Engineer: The target is the small subunit of bacterial carbon-monoxide dehydrogenase.

Target sequence: MVREIEFTLNGYHQKITVKPSEKLLDVLRDRLGITSAKYGCGKGECGACTVNLDGKTVRSCLMYAVEADGSVIETLEGFQRLGKKEIQEIYQKHNAFQCGFCAPGFIMSTDELLSQNPDPDEEEIKEALAGNLCRCTGYKNIFSAVKEMVEKRKGRES

Starting minibinder: GPGVERFLRNLPKKDREVLEEYLRPQKDKVRSIERREEENGYIAYSFRDKNGEELLTIYIPKEDQ

Folding the sequences together gives this model.
Amino acid sequence: MVREIEFTLNGYHQKITVKPSEKLLDVLRDRLGITSAKYGCGKGECGACTVNLDGKTVRSCLMYAVEADGSVIETLEGFQRLGKKEIQEIYQKHNAFQCGFCAPGFIMSTDELLSQNPDPDEEEIKEALAGNLCRCTGYKNIFSAVKEMVEKRKGRES
Amino acid sequence: GPGVERFLRNLPKKDREVLEEYLRPQKDKVRSIERREEENGYIAYSFRDKNGEELLTIYIPKEDQ
Repeated sequence: MVREIEFTLNGYHQKITVKPSEKLLDVLRDRLGITSAKYGCGKGECGACTVNLDGKTVRSCLMYAVEADGSVIETLEGFQRLGKKEIQEIYQKHNAFQCGFCAPGFIMSTDELLSQNPDPDEEEIKEALAGNLCRCTGYKNIFSAVKEMVEKRKGRES
Repeated sequence: GPGVERFLRNLPKKDREVLEEYLRPQKDKVRSIERREEENGYIAYSFRDKNGEELLTIYIPKEDQ
């Protein structure tokens, strides 16, 4: 009935007992204090529940917690705790998100994009963010923010 | 509860701050927190309910403590 699982969450190793029926999003929010990953559509279409699992974005609302056994999970809380705030700060600078509901999912997707493709063109940005929906702002401000992130990273590499 | 709050206040600030984040969603269920030093250089903190059942164990590196 219950199963003990282990994973690393935002840099700290955890052991937790879960039922096989528990969704990862529910465990993160209700047991582990994660509030950045949110319930949205429940179908994996809006991206509000997006977290990083083993270097890739996943829809935590569609994943059972037992499937995360042995994994490394990152959420926005981890970025803030570990000083990885650049993406969020640049999005704020560009007024990319009005209410903040969709922002954590976009931040996680942006982090994955830039870690795999440090100089994406506009179509690559659109494709990477296609799984995240935001009704509170236009994608124009999101694109301008991502372009600034890319240019800042190029300056550091030079 | 009051016993958990006293336990937290006696911890190094780093450990207390981490544990408080993980305690928040289960505050009404957690009766005690058990601390033990692990051989691998970590400190394990186990959150337990009123029946003594383990709710969560979190491992924090034993640094400058």

Analyst: Every structure and binding effect discussed here is inferred by computation, not observed.

Engineer: Do Pro25Ala and Glu39Pro together make this binder stickier to the target?

Analyst: Yes, it is predicted to be stickier, and this design becomes the parent. Pro25, in the binder's second helix, lies against the target's Asp30, Arg31, Leu32 and Gly33, while alanine keeps only Asp30 and Arg31. Binder position 39 is in a loop and makes no lasting contact either way. Alanine generally suits a helix and proline can stiffen a loop, but neither mutation can be credited separately.

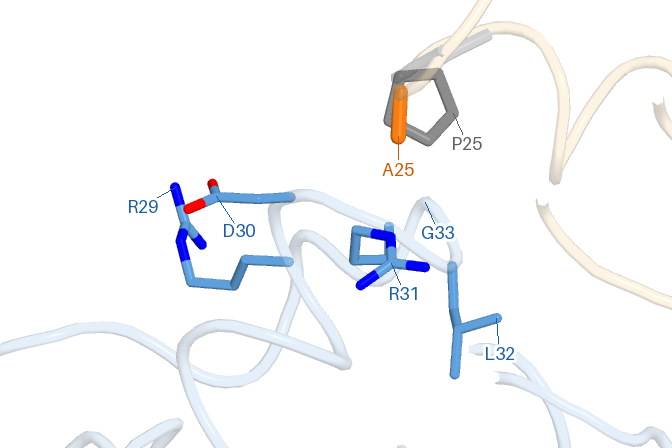
Pro25Ala beside target residues Arg29 to Gly33, with the old side chain gray, the new one orange and the target's residues blue. The close-ups each come from a single predicted structure, whose polar contacts are dashed; the text follows the consensus of the predictions, so the two can differ.

Engineer: How would you classify the effect of Tyr59Glu on binding: increased, decreased or unchanged?

Analyst: Decreased, by prediction. Tyr59 sits in the binder's third strand, which pairs with a target strand. It forms a backbone hydrogen bond with the target's His13 and rests against His13 and Lys15. With glutamate, no reliable bound arrangement emerges, so I can only infer that the aromatic ring helps seat the strand.

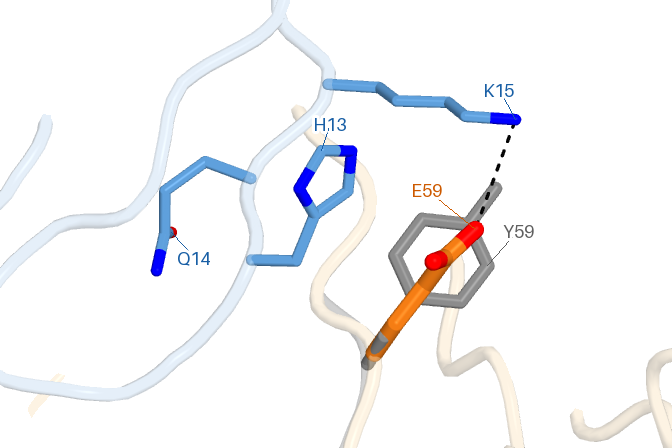
Tyr59Glu with the target's His13, Gln14 and Lys15.

Engineer: Is Lys14Arg harmful or helpful?

Analyst: Neither, according to the prediction, so the parent keeps lysine. Both side chains are long and positively charged, and from the binder's second helix both only graze the target's Tyr12.

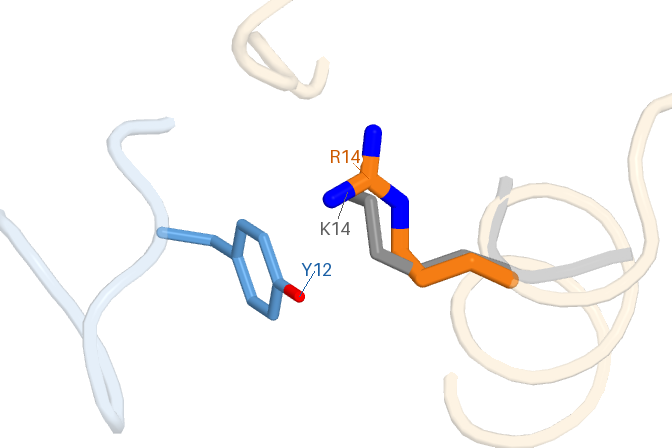
Lys14Arg with the target's Tyr12.

Engineer: Could Tyr22Pro boost binding?

Analyst: Yes, the predicted boost is large, and this is the new parent. Tyr22, in the second helix, hydrogen-bonds to the target's Gln14 and lies against Gln14 and Leu32. Proline retains only the Leu32 contact. In the binder's third strand, Thr57 gains contact with the target's Lys15 and Ile58 with its Gln14, although Tyr59 loses Lys15. Removing the bulky ring may let that strand settle better, which would outweigh the lost hydrogen bond.

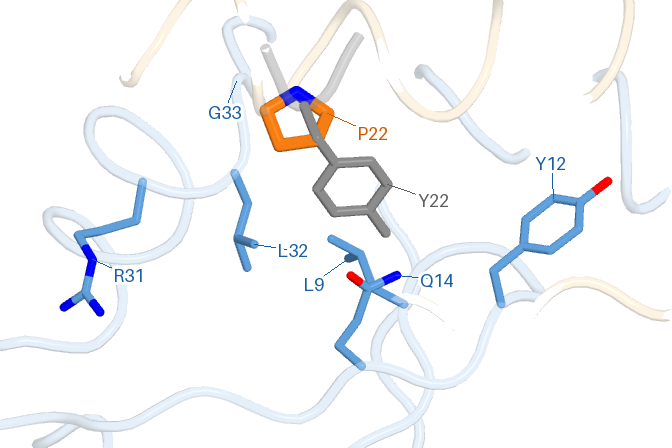
Tyr22Pro with target residues including Tyr12, Gln14 and Leu32.

Engineer: Does Glu21Arg make the binder stickier?

Analyst: No, it is modelled as about equally sticky, and it is not kept. In this parent, Glu21 of the second helix only brushes the target's Leu32, Gly33, Ile34 and Glu77. Arginine settles against Gly33 and Glu77, and the binder's Gln26 gains a hydrogen bond to the target's Arg31. These additions seem to bring little net benefit.

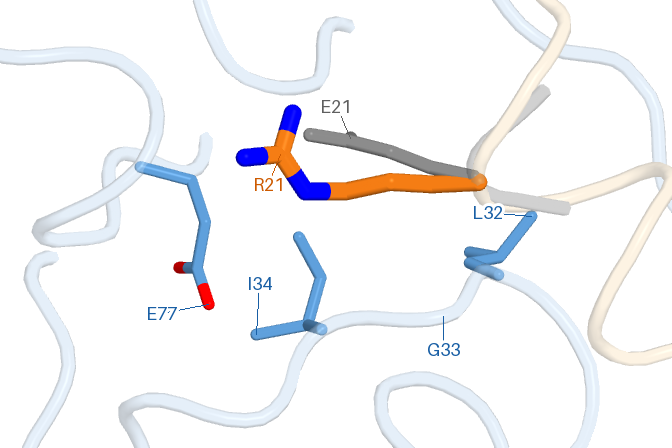
Glu21Arg with the target's Leu32, Gly33, Ile34 and Glu77.

Engineer: How would you classify Arg31Glu, at the binder's own position 31?

Analyst: Predicted binding is unchanged, and the parent stays. This position is in the binder's first strand, where neither residue holds a contact with the target. That is probably why even a charge reversal is tolerated.

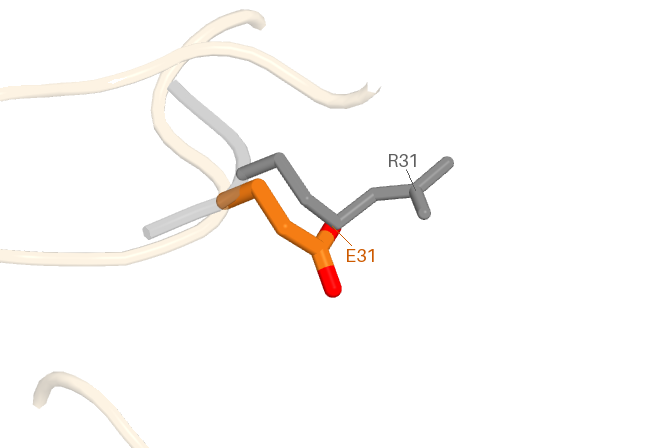
Arg31Glu in the binder, with no target residue near enough to draw.

Engineer: Does Leu56Phe help or harm?

Analyst: It appears very harmful in the prediction. Leu56, in the third strand, nestles against the target's Ile16 and Leu32, a hydrophobic patch between a strand and a helix. Phenylalanine touches the same residues, so the contacts alone don't explain the drop. A rigid, wider ring may fit the space less well than leucine does.

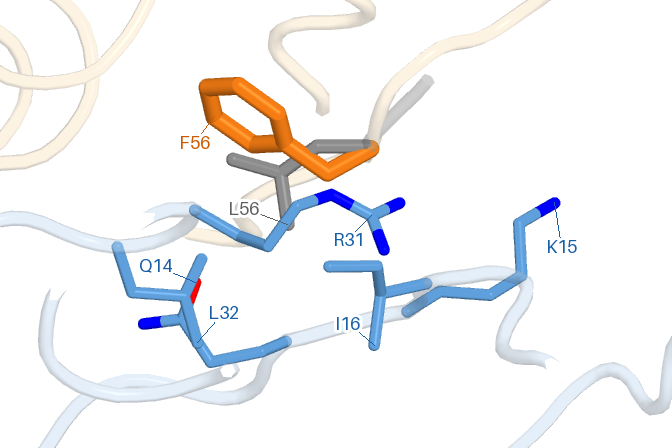
Leu56Phe with target residues including Ile16, Arg31 and Leu32.

Engineer: Could Leu56Tyr together with Pro61Val strengthen binding?

Analyst: No, the pair is expected to reduce it. Tyrosine keeps the target's Ile16 and Leu32 and adds packing and a hydrogen bond with Gln14. The binder also gains a backbone hydrogen bond from Leu55 to the target's Thr17, plus packing of Ala25 on the target's Leu32 and Ile58 on its Tyr12. Further along the third strand, however, valine gives up Pro61's contact with Tyr12. Either that loss or the ring at 56 could be responsible.

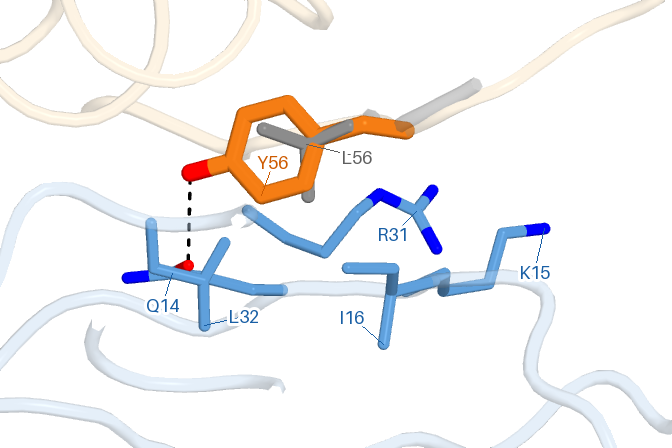
Leu56Tyr with target residues including Gln14, Ile16 and Leu32.

Engineer: Do Lys14Arg and Ile58Thr make the binder stickier?

Analyst: Yes, stickier by prediction, and both pass into the parent. The binder's Arg14 just skims the target's Tyr12, as lysine does. In the third strand, Ile58 rests on the target's Gln14, and threonine keeps that contact while adding a hydrogen bond. The binder's Leu56 loses touch with the target's Leu32. Threonine suits strands and offers a hydroxyl to glutamine's polar amide. Since Lys14Arg alone is neutral in an earlier parent, Ile58Thr is the likelier contributor, though it is not tested alone.

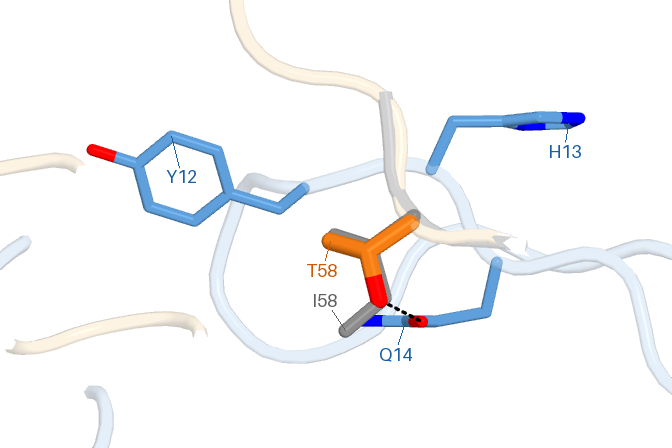
Ile58Thr with the target's Tyr12, His13 and Gln14.

Engineer: In this parent, is binding increased, decreased or unchanged by Tyr59Glu?

Analyst: Computed binding is decreased. Glutamate preserves the backbone hydrogen bond and packing with the target's His13, and adds a salt bridge to its Lys15. But Lys15 loses its salt bridge with the binder's Glu54 and its contact with Thr57, while also leaving the like-charged binder residue Arg36. The new charge pair seems merely to replace an old one, without making up for the ring.

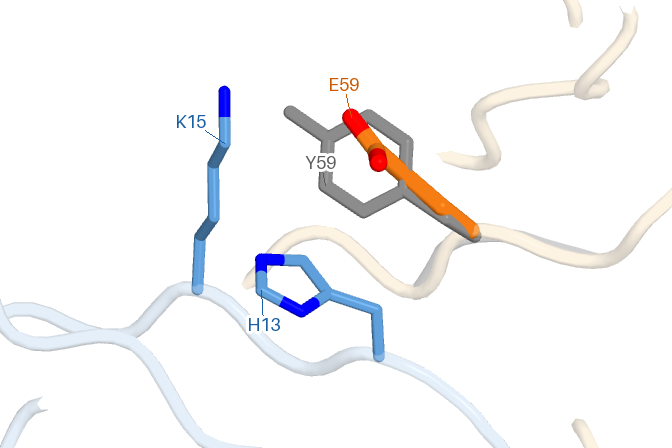
Tyr59Glu with the target's His13 and Lys15.

Engineer: Is Glu21Arg harmful or helpful in the current parent?

Analyst: Neither, as modelled, so glutamate stays. Here Glu21 forms a salt bridge with the target's Arg81, which arginine trades for contact with Gly33 and Glu77. The binder's Leu55 gains a backbone hydrogen bond to the target's Arg31 and Leu56 regains Leu32, while Ala25 loses Asp30. With oppositely charged target residues nearby, either charge can apparently be accommodated.

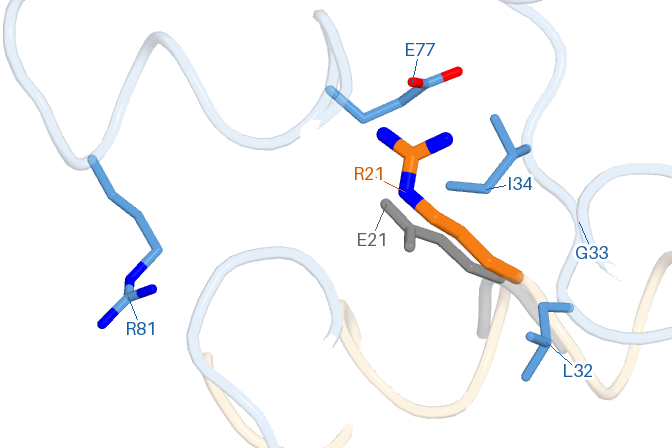
Glu21Arg with target residues including Gly33, Glu77 and Arg81.

Engineer: Could combining Glu21Arg with Tyr59Glu boost binding?

Analyst: No, the prediction is for weaker binding. Arginine again exchanges the target's Arg81 for Gly33 and Glu77, and the binder's Leu56 regains Leu32. Glu59 holds on to the target's His13 but makes no salt bridge. The single mutations in this same parent point to Tyr59Glu as the cause.

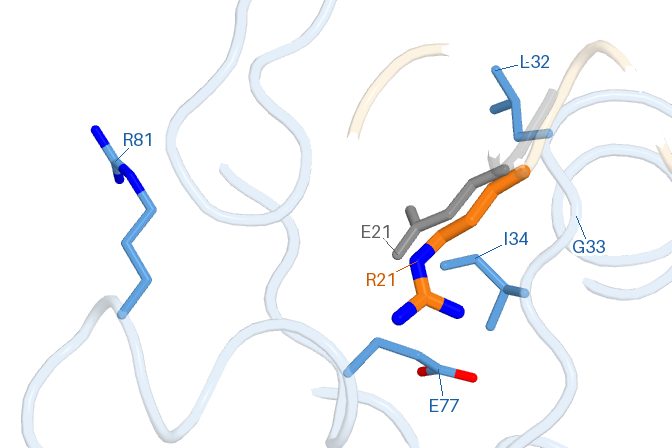
Glu21Arg with target residues including Gly33, Glu77 and Arg81.

Engineer: Is the binder stickier with Glu54Pro and Tyr59Glu?

Analyst: No, it is predicted to be less sticky. Glu54, in the loop before the third strand, lies near the target's like-charged Glu4 and forms a salt bridge with Lys15. Proline removes both interactions. Glu59 keeps the target's His13, and the binder's Leu56 regains Leu32. Thr57 and Arg36 part from the target's Lys15, and Ala25 from its Asp30. Tyr59Glu is unfavorable by itself, so proline's own effect is unclear, but it provides no rescue.

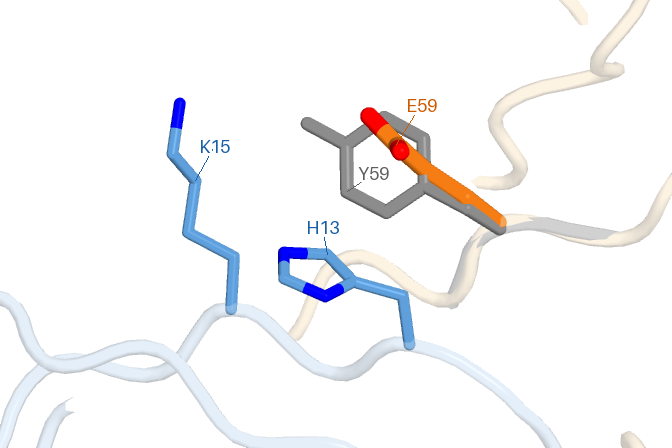
Tyr59Glu with the target's His13 and Lys15.

Engineer: How would you classify Arg14Lys with Ile60Leu?

Analyst: Predicted binding is decreased. The restored lysine makes firmer contact with the target's Tyr12 than arginine does, and leucine rests on Tyr12 just as Ile60 does, so the contacts offer no explanation. Isoleucine branches close to the backbone, which generally suits a strand better. That makes position 60 the suspect, but this step doesn't separate the two mutations.

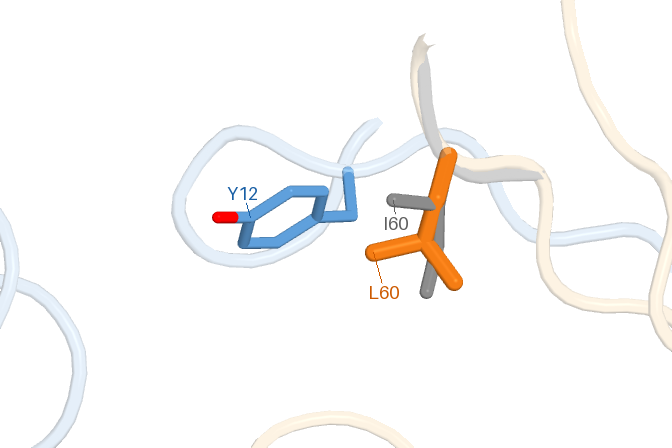
Ile60Leu with the target's Tyr12.

Engineer: Would Leu56Glu be harmful or helpful?

Analyst: Severely harmful, going by the prediction. Leu56 lies against the target's Ile16, whereas glutamate finds no stable contact and the binder docks differently. A charged side chain is costly to bury against a hydrophobic patch, which plausibly accounts for the shift.

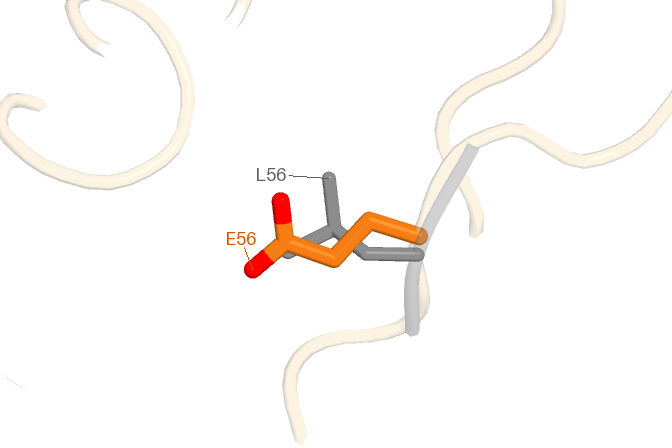
Leu56Glu, with the old binder laid onto the new pose and no target residue close enough to draw.

Engineer: Could Ala25Asp and Pro61Phe improve binding?

Analyst: No, they are expected to reduce it sharply, and the model gives no trustworthy placement for the binder. In the parent, Ala25 touches the target's Asp30 and Arg31, and Pro61 touches its Tyr12. Aspartate might be repelled by Asp30, and phenylalanine might be too bulky beside Tyr12, but both explanations are conjecture.

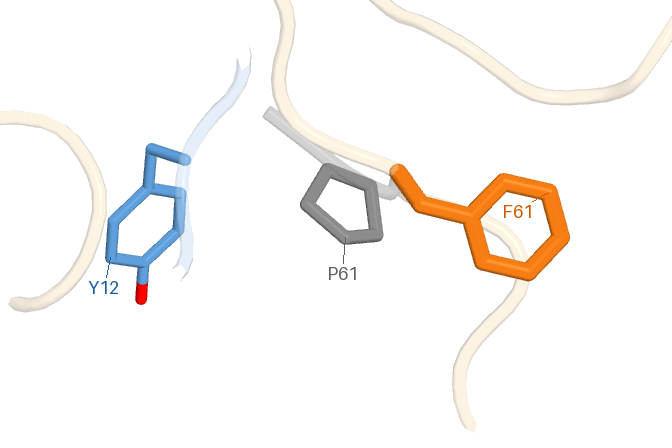
Pro61Phe with the target's Tyr12, the variant laid onto the earlier design's pose.

Engineer: Does Glu21Gln make the binder stickier?

Analyst: No, its computed stickiness is about the same, and the parent stands. Glutamine gives up the salt bridge to the target's Arg81 for a hydrogen bond to the backbone of Leu32 and contact with Gly33. The binder's Leu56 regains Leu32, while Ala25 loses Asp30. Negative, positive and neutral side chains fare alike at 21, suggesting the salt bridge is replaceable.

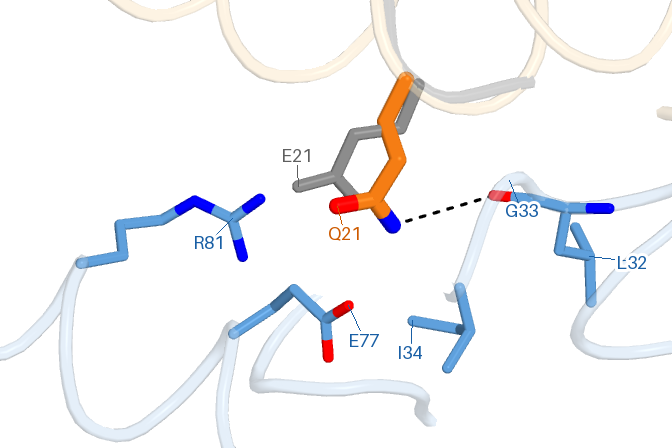
Glu21Gln with target residues including Leu32, Gly33 and Arg81.

Engineer: Which design is best overall?

Analyst: The one carrying Lys14Arg, Tyr22Pro, Pro25Ala, Glu39Pro and Ile58Thr. It is predicted to bind far better than the start, with a confidently modelled interface.

Its sequence is: GPGVERFLRNLPKRDREVLEEPLRAQKDKVRSIERREEPNGYIAYSFRDKNGEELLTTYIPKEDQ

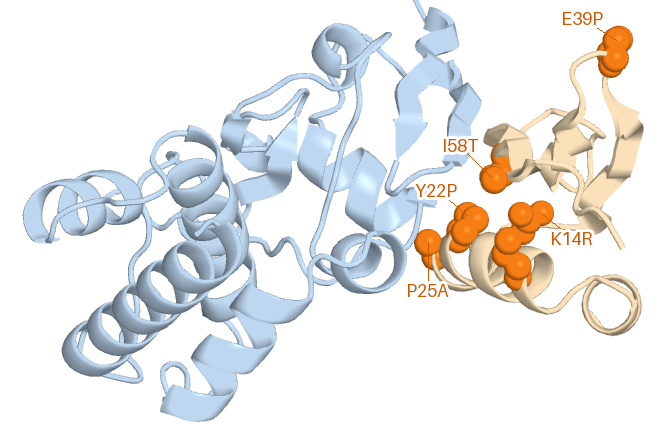
The whole final complex, with the target pale blue, the binder pale orange and side chains that differ from the start as orange spheres.

Engineer: What does this target want from a binder?

Analyst: The predictions favor a strand that pairs with the target's own, through backbone hydrogen bonds from binder Thr57 to target Lys15 and from Tyr59 to His13. Along it, they favor hydrophobic leucine at 56 against the target's Ile16, small polar threonine at 58 facing Gln14, and aromatic tyrosine at 59 over His13. Binder residues Val18, Ile60 and Pro61 supply nonpolar contact with the target's Tyr12, though none is tested alone.

In the binder's second helix, they favor compact proline over tyrosine at 22 beside the target's Leu32 and, less certainly, alanine at 25 beside Asp30 and Arg31. Next to it, Gln26 hydrogen-bonds to the backbone of the target's Arg31. Binder positions 21 and 31 tolerate either charge.

The predictions argue against an aromatic ring or a negative charge at 56, and against glutamate at 59 even when it makes a salt bridge. Ile60Leu, Ala25Asp and replacements of Pro61 also call for caution, although each appears only as part of an unfavorable pair.